The target is a WXG100 family type VII secretion target from Promicromonospora.

Target sequence: MPSATLSPEEFRVQLGQLRAAIGAVRREHATITAAMGQVETEFARAKEAWSTPAALTYEDVQKWFEHAAHELEELLAEMTRRMQHSYEVYRDVEERNSRNLSPQHNQQNGR

Starting binder: DAEPYALIVAVLRFIAKLLKEIKSVVKKAADDDDDDDDDDDDDDDDDEDDFFRLIFAAIKFPFEFKLLRDLFWGILA

Backbone model:
Amino acid sequence: MPSATLSPEEFRVQLGQLRAAIGAVRREHATITAAMGQVETEFARAKEAWSTPAALTYEDVQKWFEHAAHELEELLAEMTRRMQHSYEVYRDVEERNSRNLSPQHNQQNGR
Amino acid sequence: DAEPYALIVAVLRFIAKLLKEIKSVVKKAADDDDDDDDDDDDDDDDDEDDFFRLIFAAIKFPFEFKLLRDLFWGILA
């Protein structure tokens, strides 16, 4: 979160870093979601193949993984939404301040 | 680069890697005893080590998720 003590240039830099971080999070979110689906698919295949005493422990791990994967997906979606919302709020503030403080637009009036 | 968001991305990348490891171990278990001689691909494991790797990954995955959650909410505070 940008600090209120930052200069306008430092604020813009941190805003750009937040935008880049959101992009990275979205890419990792997509990778994670795909990987979780692949793991669930492999668990389903393994469950059909498991006929040994170890199958009970694998099934316990599968249940644990499905629960954790569901919570992770919800967390990632919430994180992405909040990061995007924060970025948009700070971006709108920065854009309004830049427009209001643009010297070239105001040079005609002199000061 | 030590910004809180960079740490979040690093944790997410580790989680993605962990998920790929879990997939590999589960896939190997699903292919069962047709493994022939390839029990040491990326895992470098015995049969019992494959099982423990799966358990550790499953335990570690929720732990990394909790760490990510704490980092994210700590940033928002």
């Amino acid at each position: 979160m940008p600090s209120a003590t930052l200069s306008p240039e430092e604020f813009r830099v941190q805003l750009g870093q937040l935008r880049a971080a959101i992009g990275a999070v979205r890419r990792e979110h997509a990778t994670i979601t795909a990987a979780m689906g692949q793991v669930e698919t492999e668990f389903a295949r393994a469950k059909e193949a498991w006929s040994t005493p170890a199958a009970l422990t694998y099934e316990d791990v599968q249940k644990w993984f499905e629960h954790a994967a569901h919570e992770l997906e919800e967390l990632l979606a919430e994180m992405t939404r909040r990061m995007q919302h924060s970025y948009e709020v700070y971006r709108d503030v920065e854009e309004r301040n830049s427009r209001n403080l643009s010297p070239q637009h105001n040079q005609q009036n002199g000061r | 680069d030590a910004e809180p968001y960079a740490l979040i991305v690093a944790v997410l990348r580790f989680i993605a890697k962990l998920l790929k490891e879990i997939k590999s171990v589960v896939k190997k278990a699903a292919d069962d005893d047709d493994d022939d001689d390839d029990d040491d691909d990326d895992d470098d494991d015995d049969d019992e080590d494959d099982f423990f790797r799966l358990i550790f990954a499953a335990i570690k995955f929720p732990f990394e998720f909790k760490l990510l959650r704490d980092l994210f909410w700590g940033i928002l505070a």

Every structure and every effect reported here came from computer prediction, not from measurement.

## Step 1: E3S and F51E

The binder's E3, in helix 1, had no regular partner on the target, while its F51, in helix 2, lay against the target's T57 and Y58. With E3S and F51E, the modelled interaction was essentially unchanged, so the starting design remained the template. Neither new residue held a contact, which suggests that the aromatic packing at position 51 was dispensable.

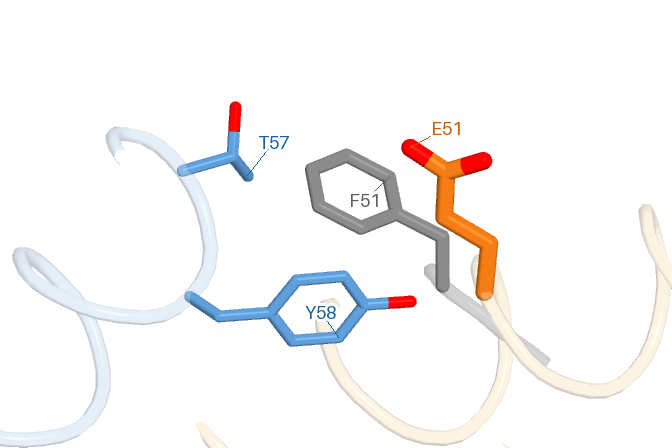
F51E beside the target's T57 and Y58, with the old side chain gray, the new one orange and target residues blue. Each close-up shows one of several predicted models, with close polar atoms joined by dashes; the text follows the consensus of the predictions, so the two can differ.

## Step 2: L19Y, K27E and I55Q

In helix 1, L19 sat among the target's I32, A35, M36 and F65, and K27 rested on its E42; I55, in helix 2, grazed the target's V61. Together, L19Y, K27E and I55Q made the modelled interaction far weaker and were dropped. The variant could not be placed reliably. Tyrosine may have crowded a hydrophobic pocket, or glutamate repelled E42, but no edit was tested separately.

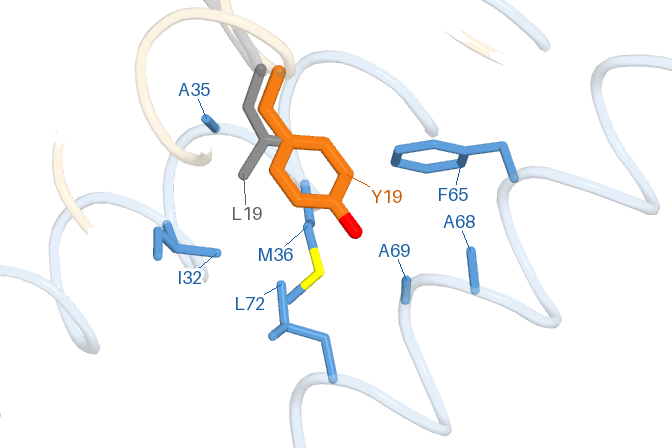
L19Y among the target's I32, A35, M36 and F65.

## Step 3: K23A and A58V

K23, in helix 1, packed against and hydrogen-bonded to the target's Q38, and A58, in helix 2, touched the target's W64. The modelled interaction grew stronger with K23A and A58V, and this variant became the template.

A23 gave up the hydrogen bond but lay against both Q38 and V39, while V58 reached the target's V61 as well as W64. Closer nonpolar packing at either site could explain the gain, which came even though the binder's L12 lost touch with the target's L76.

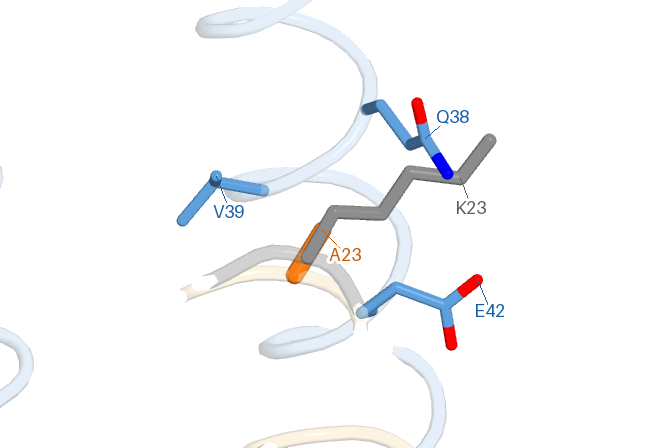
K23A with the target's Q38, V39 and E42.

## Step 4: F51Q, F56K and F65V

Along helix 2, F51 met the target's T57 and Y58, F56 had no lasting contact, and F65 covered the target's E71, L72 and L75. Combining F51Q, F56K and F65V strengthened the modelled interaction, and all three were carried forward.

Q51 only brushed the target's S51 and P53, K56 stayed clear, and V65 kept just L72. Elsewhere, the binder's P62 picked up the target's A68, and its F72 picked up E78. Shedding bulky rings may have let the helix settle, though the contacts offer no clear explanation.

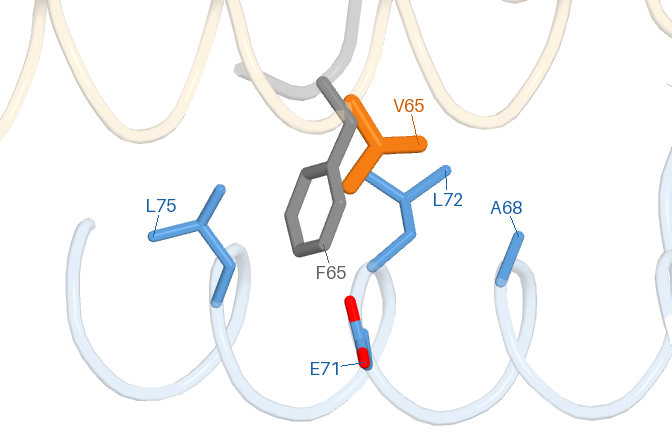
F65V near the target's A68, E71, L72 and L75.

## Step 5: A16V, A23R and V26W

In helix 1, A16 skimmed the target's E28, T31, I32 and A35, A23 lay on Q38 and V39, and V26 on E42 and F43. A16V, A23R and V26W left the modelled interaction much weaker, and the template stood.

Yet V16 packed against T31 and I32, R23 hydrogen-bonded to Q38, and W26 extended to the target's A46, W50 and Y58. Enlarging three side chains on one face may have propped the helix away from its best fit; a longer reach did not mean a better design.

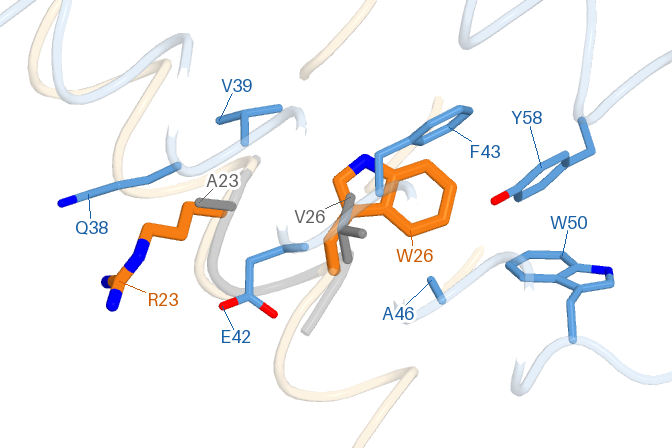
V26W and A23R with the target's Q38, E42, F43, A46, W50 and Y58.

## Step 6: L12R and Q51I

The binder's L12, in helix 1, nestled among the target's V25, E28, I32 and L76, while Q51 was in glancing contact with the target's S51 and P53. After L12R and Q51I, the modelled interaction weakened sharply, and neither was kept. No dependable binding mode emerged. A charge in the largely hydrophobic site of L12 was the likelier culprit, although Q51I could not be cleared.

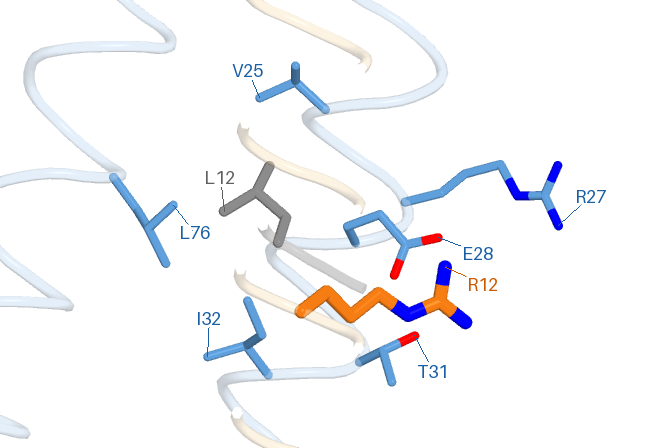
L12R near the target's V25, E28, I32 and L76, with the variant superimposed on the template's pose.

## Step 7: Y5R, L12K and I55T

Y5, near the start of helix 1, lay across the target's L18, A21 and M83. L12 occupied its site by V25, E28, I32 and L76, and I55 touched the target's L56. Y5R, L12K and I55T gave a far weaker modelled interaction and were discarded. The binder's placement was uncertain. Each edit put a charged or polar group against nonpolar surface, so any could have contributed.

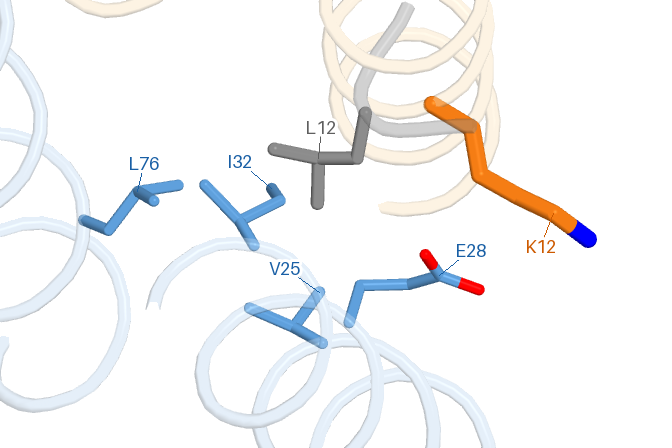
L12K with the target's V25, E28, I32 and L76.

## Step 8: L12K

Here L12K was the only edit, replacing the leucine that met the target's V25, E28, I32 and L76. The modelled interaction became far weaker, and the template kept its leucine. Again the prediction settled on no trustworthy arrangement. This edit alone could therefore account for a loss like that in step 7, probably because burying a charged amine among hydrophobic side chains is costly, even with E28 nearby.

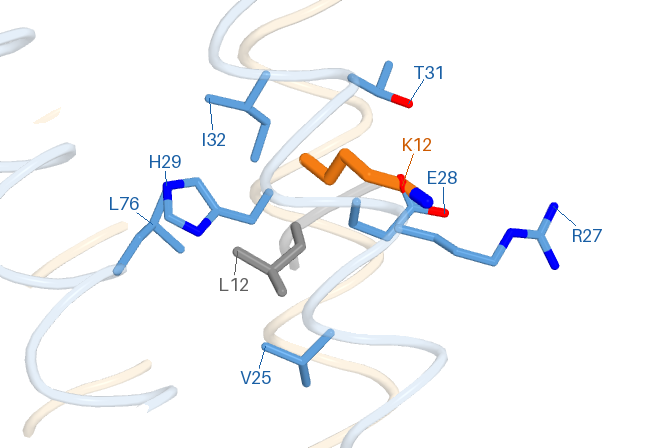
L12K by the target's V25, E28, I32 and L76, with the variant overlaid on the template's pose.

## Step 9: Q51S

Q51S shortened a helix 2 residue that scarcely reached the target's S51 and P53. It made no appreciable difference to the modelled interaction and was not adopted. The new serine hydrogen-bonded to the target's Y58, but at the edge of an interface such a bond may do little more than replace one to water.

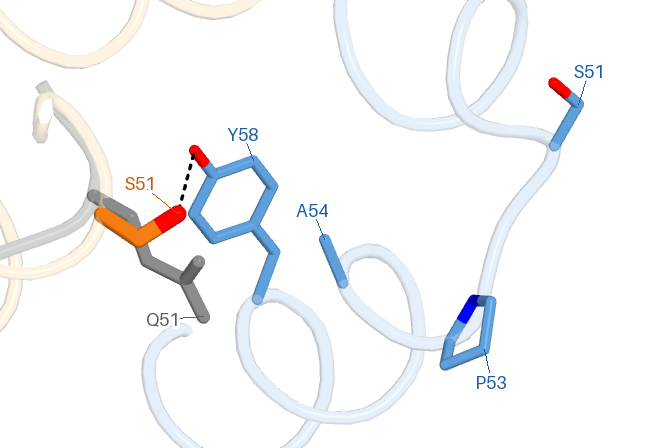
Q51S near the target's S51, P53, A54 and Y58.

## Step 10: R69Y

R69, in helix 2, formed a salt bridge with the target's E71 and leaned on its L75. With R69Y the modelled interaction held about level, and arginine stayed in the template. Tyrosine preserved the L75 contact without the salt bridge, so either the charge pair was worth little or the ring compensated.

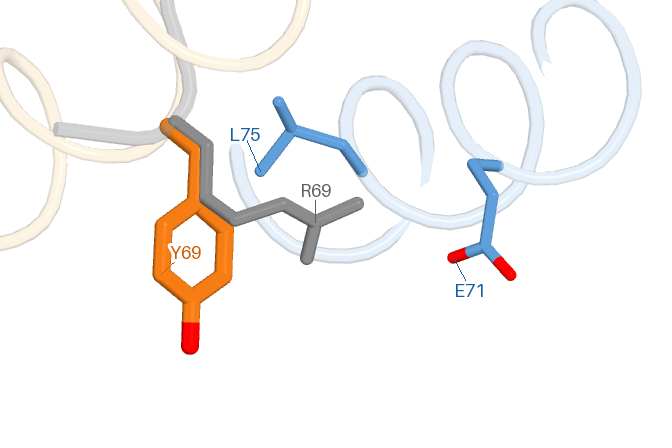
R69Y beside the target's E71 and L75.

## Step 11: R69N and L76A

R69N changed the same partner of E71 and L75, while L76A trimmed a leucine at the end of helix 2 that rested on the target's R82. The modelled interaction was much as before, and so the template was too.

N69 still touched L75, A76 lost R82, and the binder's F72 slipped off the target's E78. With both tyrosine and asparagine tolerated at position 69, the salt bridge appeared to be optional.

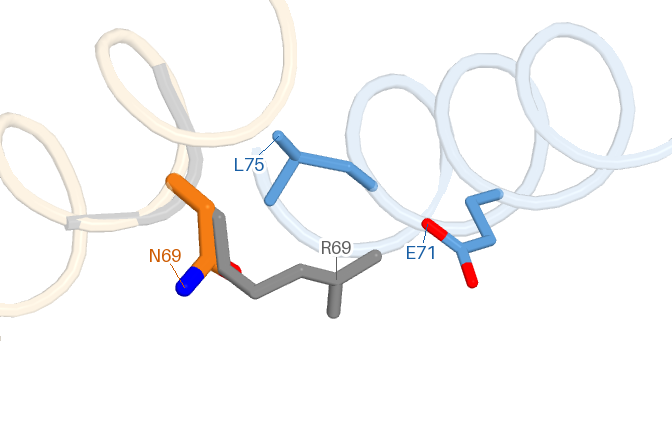
R69N beside the target's E71 and L75.

## Step 12: W73Y and L76I

Toward the end of helix 2, W73 had no persistent contact in the template, and L76 lay against the target's R82. A stronger modelled interaction followed W73Y and L76I, and both entered the template.

Y73 lightly touched the target's L75, E78 and R82, I76 retained R82, and the binder's F72 lost its contact with E78. These small shifts did not explain the gain or show which edit supplied it.

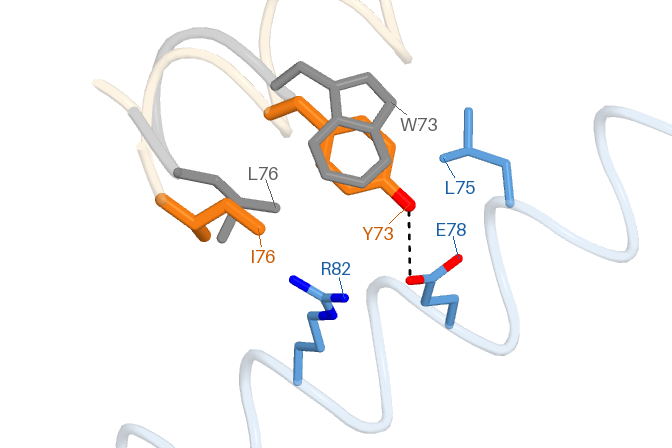
W73Y and L76I with the target's L75, E78 and R82.

## Step 13: I15Y and I22V

Two isoleucines of helix 1 changed here: I15, which met the target's I32, and I22, which met its V39. I15Y and I22V weakened the modelled interaction greatly and were set aside.

Y15 hardly reached I32, while V22 still sat on V39. The binder's L12 touched the target's L76, but its A29 and L54 came off the target's Y58, and L54 also left V61. An ill-fitting ring or a shortened side chain may have disturbed the seating of both helices.

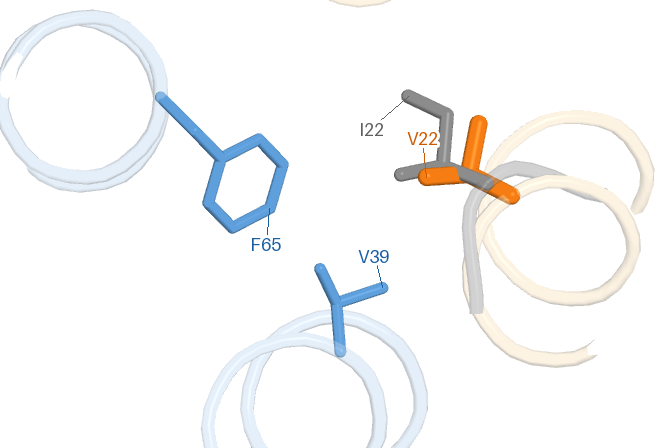
I22V near the target's V39 and F65.

## Step 14: L12K

L12K was tried on the updated template, where the leucine lay against the target's V25, E28 and I32. The modelled interaction fell a long way, and the edit was rejected.

K12 formed a salt bridge with E28 and touched T31 and I32, but the binder shifted. Its Y5 left the target's L18 and M83 for A24, V9 lost A24, and I8 moved onto V25 and E28. Accommodating the charge seemed to cost the original packing at the start of helix 1.

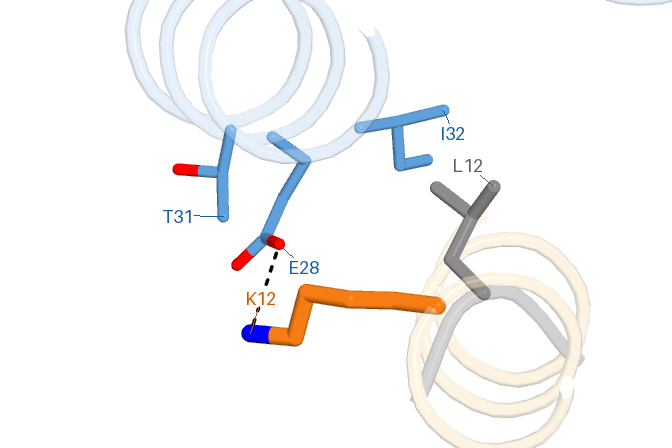
L12K with the target's E28, T31 and I32, the template superimposed on the variant's pose.

## Step 15: P62I

P62 sat within helix 2, against the target's A68. P62I made the modelled interaction stronger, and the variant took over as the template.

I62 only grazed the target's W64 and A68, although the binder's L12 regained the target's L76. Proline cannot donate a backbone hydrogen bond and tends to kink helices, so the benefit plausibly came from a more regular helix 2 rather than from direct contact.

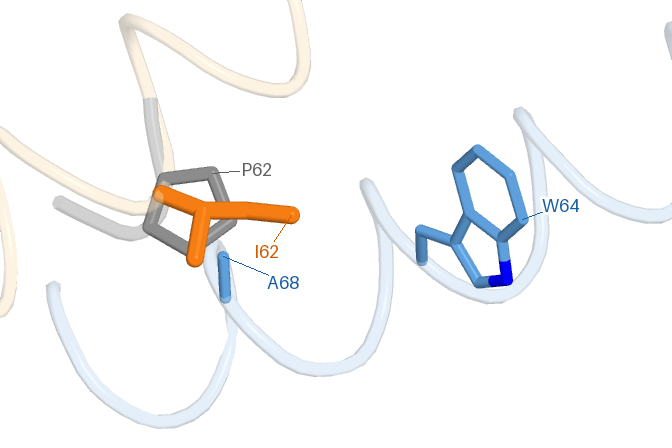
P62I near the target's W64 and A68.

## Step 16: L12K and F72Y

L12 lay among the target's V25, E28, I32 and L76, and F72, in helix 2, spanned its L75, E78, M79 and R82. With L12K and F72Y the modelled interaction was far weaker, leaving the template in place.

K12 hydrogen-bonded to the backbone of V25 and kept the leucine's other neighbours, while Y72 lost R82. The binder's R13 stopped packing against E28, and its V58 gained the target's W64. A backbone bond probably could not repay the cost of burying lysine. Since L12K had been so damaging alone, little could be concluded about F72Y.

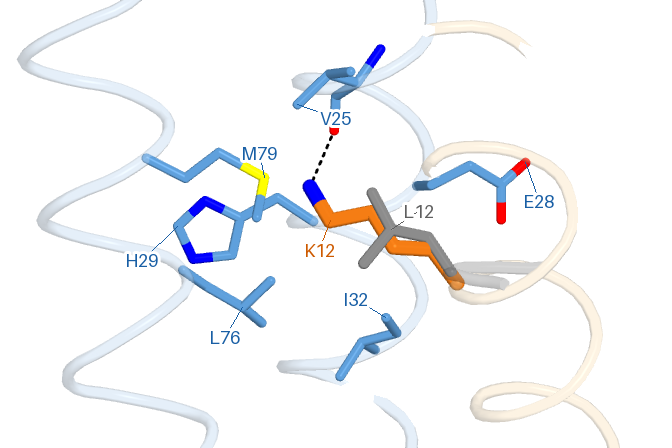
L12K among the target's V25, E28, I32 and L76.

## Step 17: V26L, A29I and D47K

In helix 1, V26 met the target's E42 and F43, and A29 just brushed its Y58; D47, in helix 2, had no stable contact. V26L, A29I and D47K neither strengthened nor weakened the modelled interaction noticeably, and were not retained.

L26 and I29 both reached the target's A46, while K47 stayed free. The binder's A30, D33 and Q51 gained the target's R45, A49 and W50, respectively, but Q51 lost T57 and Y58, and L54 lost Y58. Gains and losses apparently cancelled.

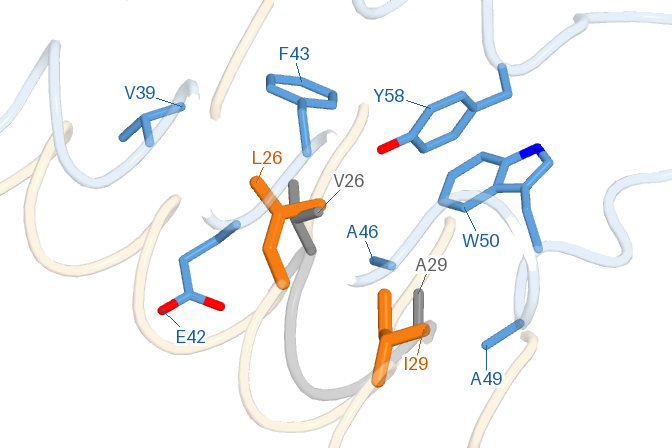
V26L and A29I near the target's E42, F43, A46 and Y58.

## The resulting design and what the target wants

The best design came from step 15 and carried K23A, F51Q, F56K, A58V, P62I, F65V, W73Y and L76I. Its modelled interaction was far stronger than that of the start, and its interface was predicted with confidence.

Final binder: DAEPYALIVAVLRFIAKLLKEIASVVKKAADDDDDDDDDDDDDDDDDEDDQFRLIKAVIKFIFEVKLLRDLFYGIIA

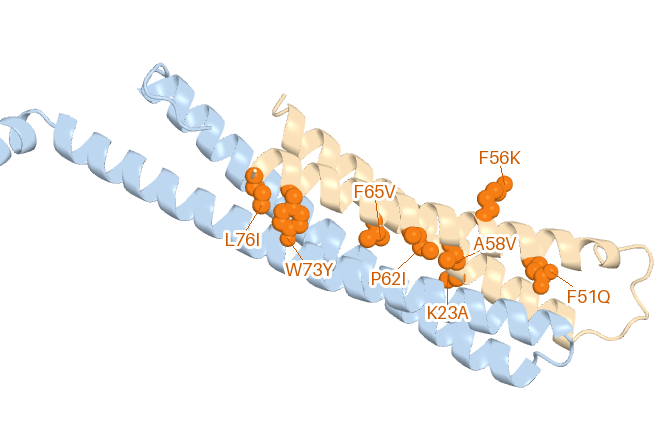
The final complex, with the target pale blue, the binder pale orange and the side chains that differ from the start as orange spheres.

The predictions favored two helices presenting mostly nonpolar faces to the target. On helix 1, the clearest requirement was at position 12, where leucine suited the target's V25, I32 and L76 and every variant with lysine or arginine did far worse. Y5 covered the target's L18, A21 and M83, while the aliphatic I15, L19 and I22 followed the surface from I32 to V39 and F65. These are worth preserving, though they were only changed in combinations. Small to medium side chains suited positions 23 and 26, and R13 and D31 made salt bridges to the target's E28 and R45.

On helix 2, the favored design had compact hydrophobic residues at 54, 58 and 65, facing the target's V61, F65 and L72, and isoleucine instead of proline at 62. F61, L68 and F72, largely untested, extended the nonpolar face toward the target's L75 and M79. Positions 51 and 69 accepted varied side chains.

The predictions argued against charge in the hydrophobic core, proline within helix 2 and, less certainly, large aromatics at 15, 19 or 26. They gave little reward for an extra hydrogen bond or salt bridge, especially one gained at the expense of nonpolar packing.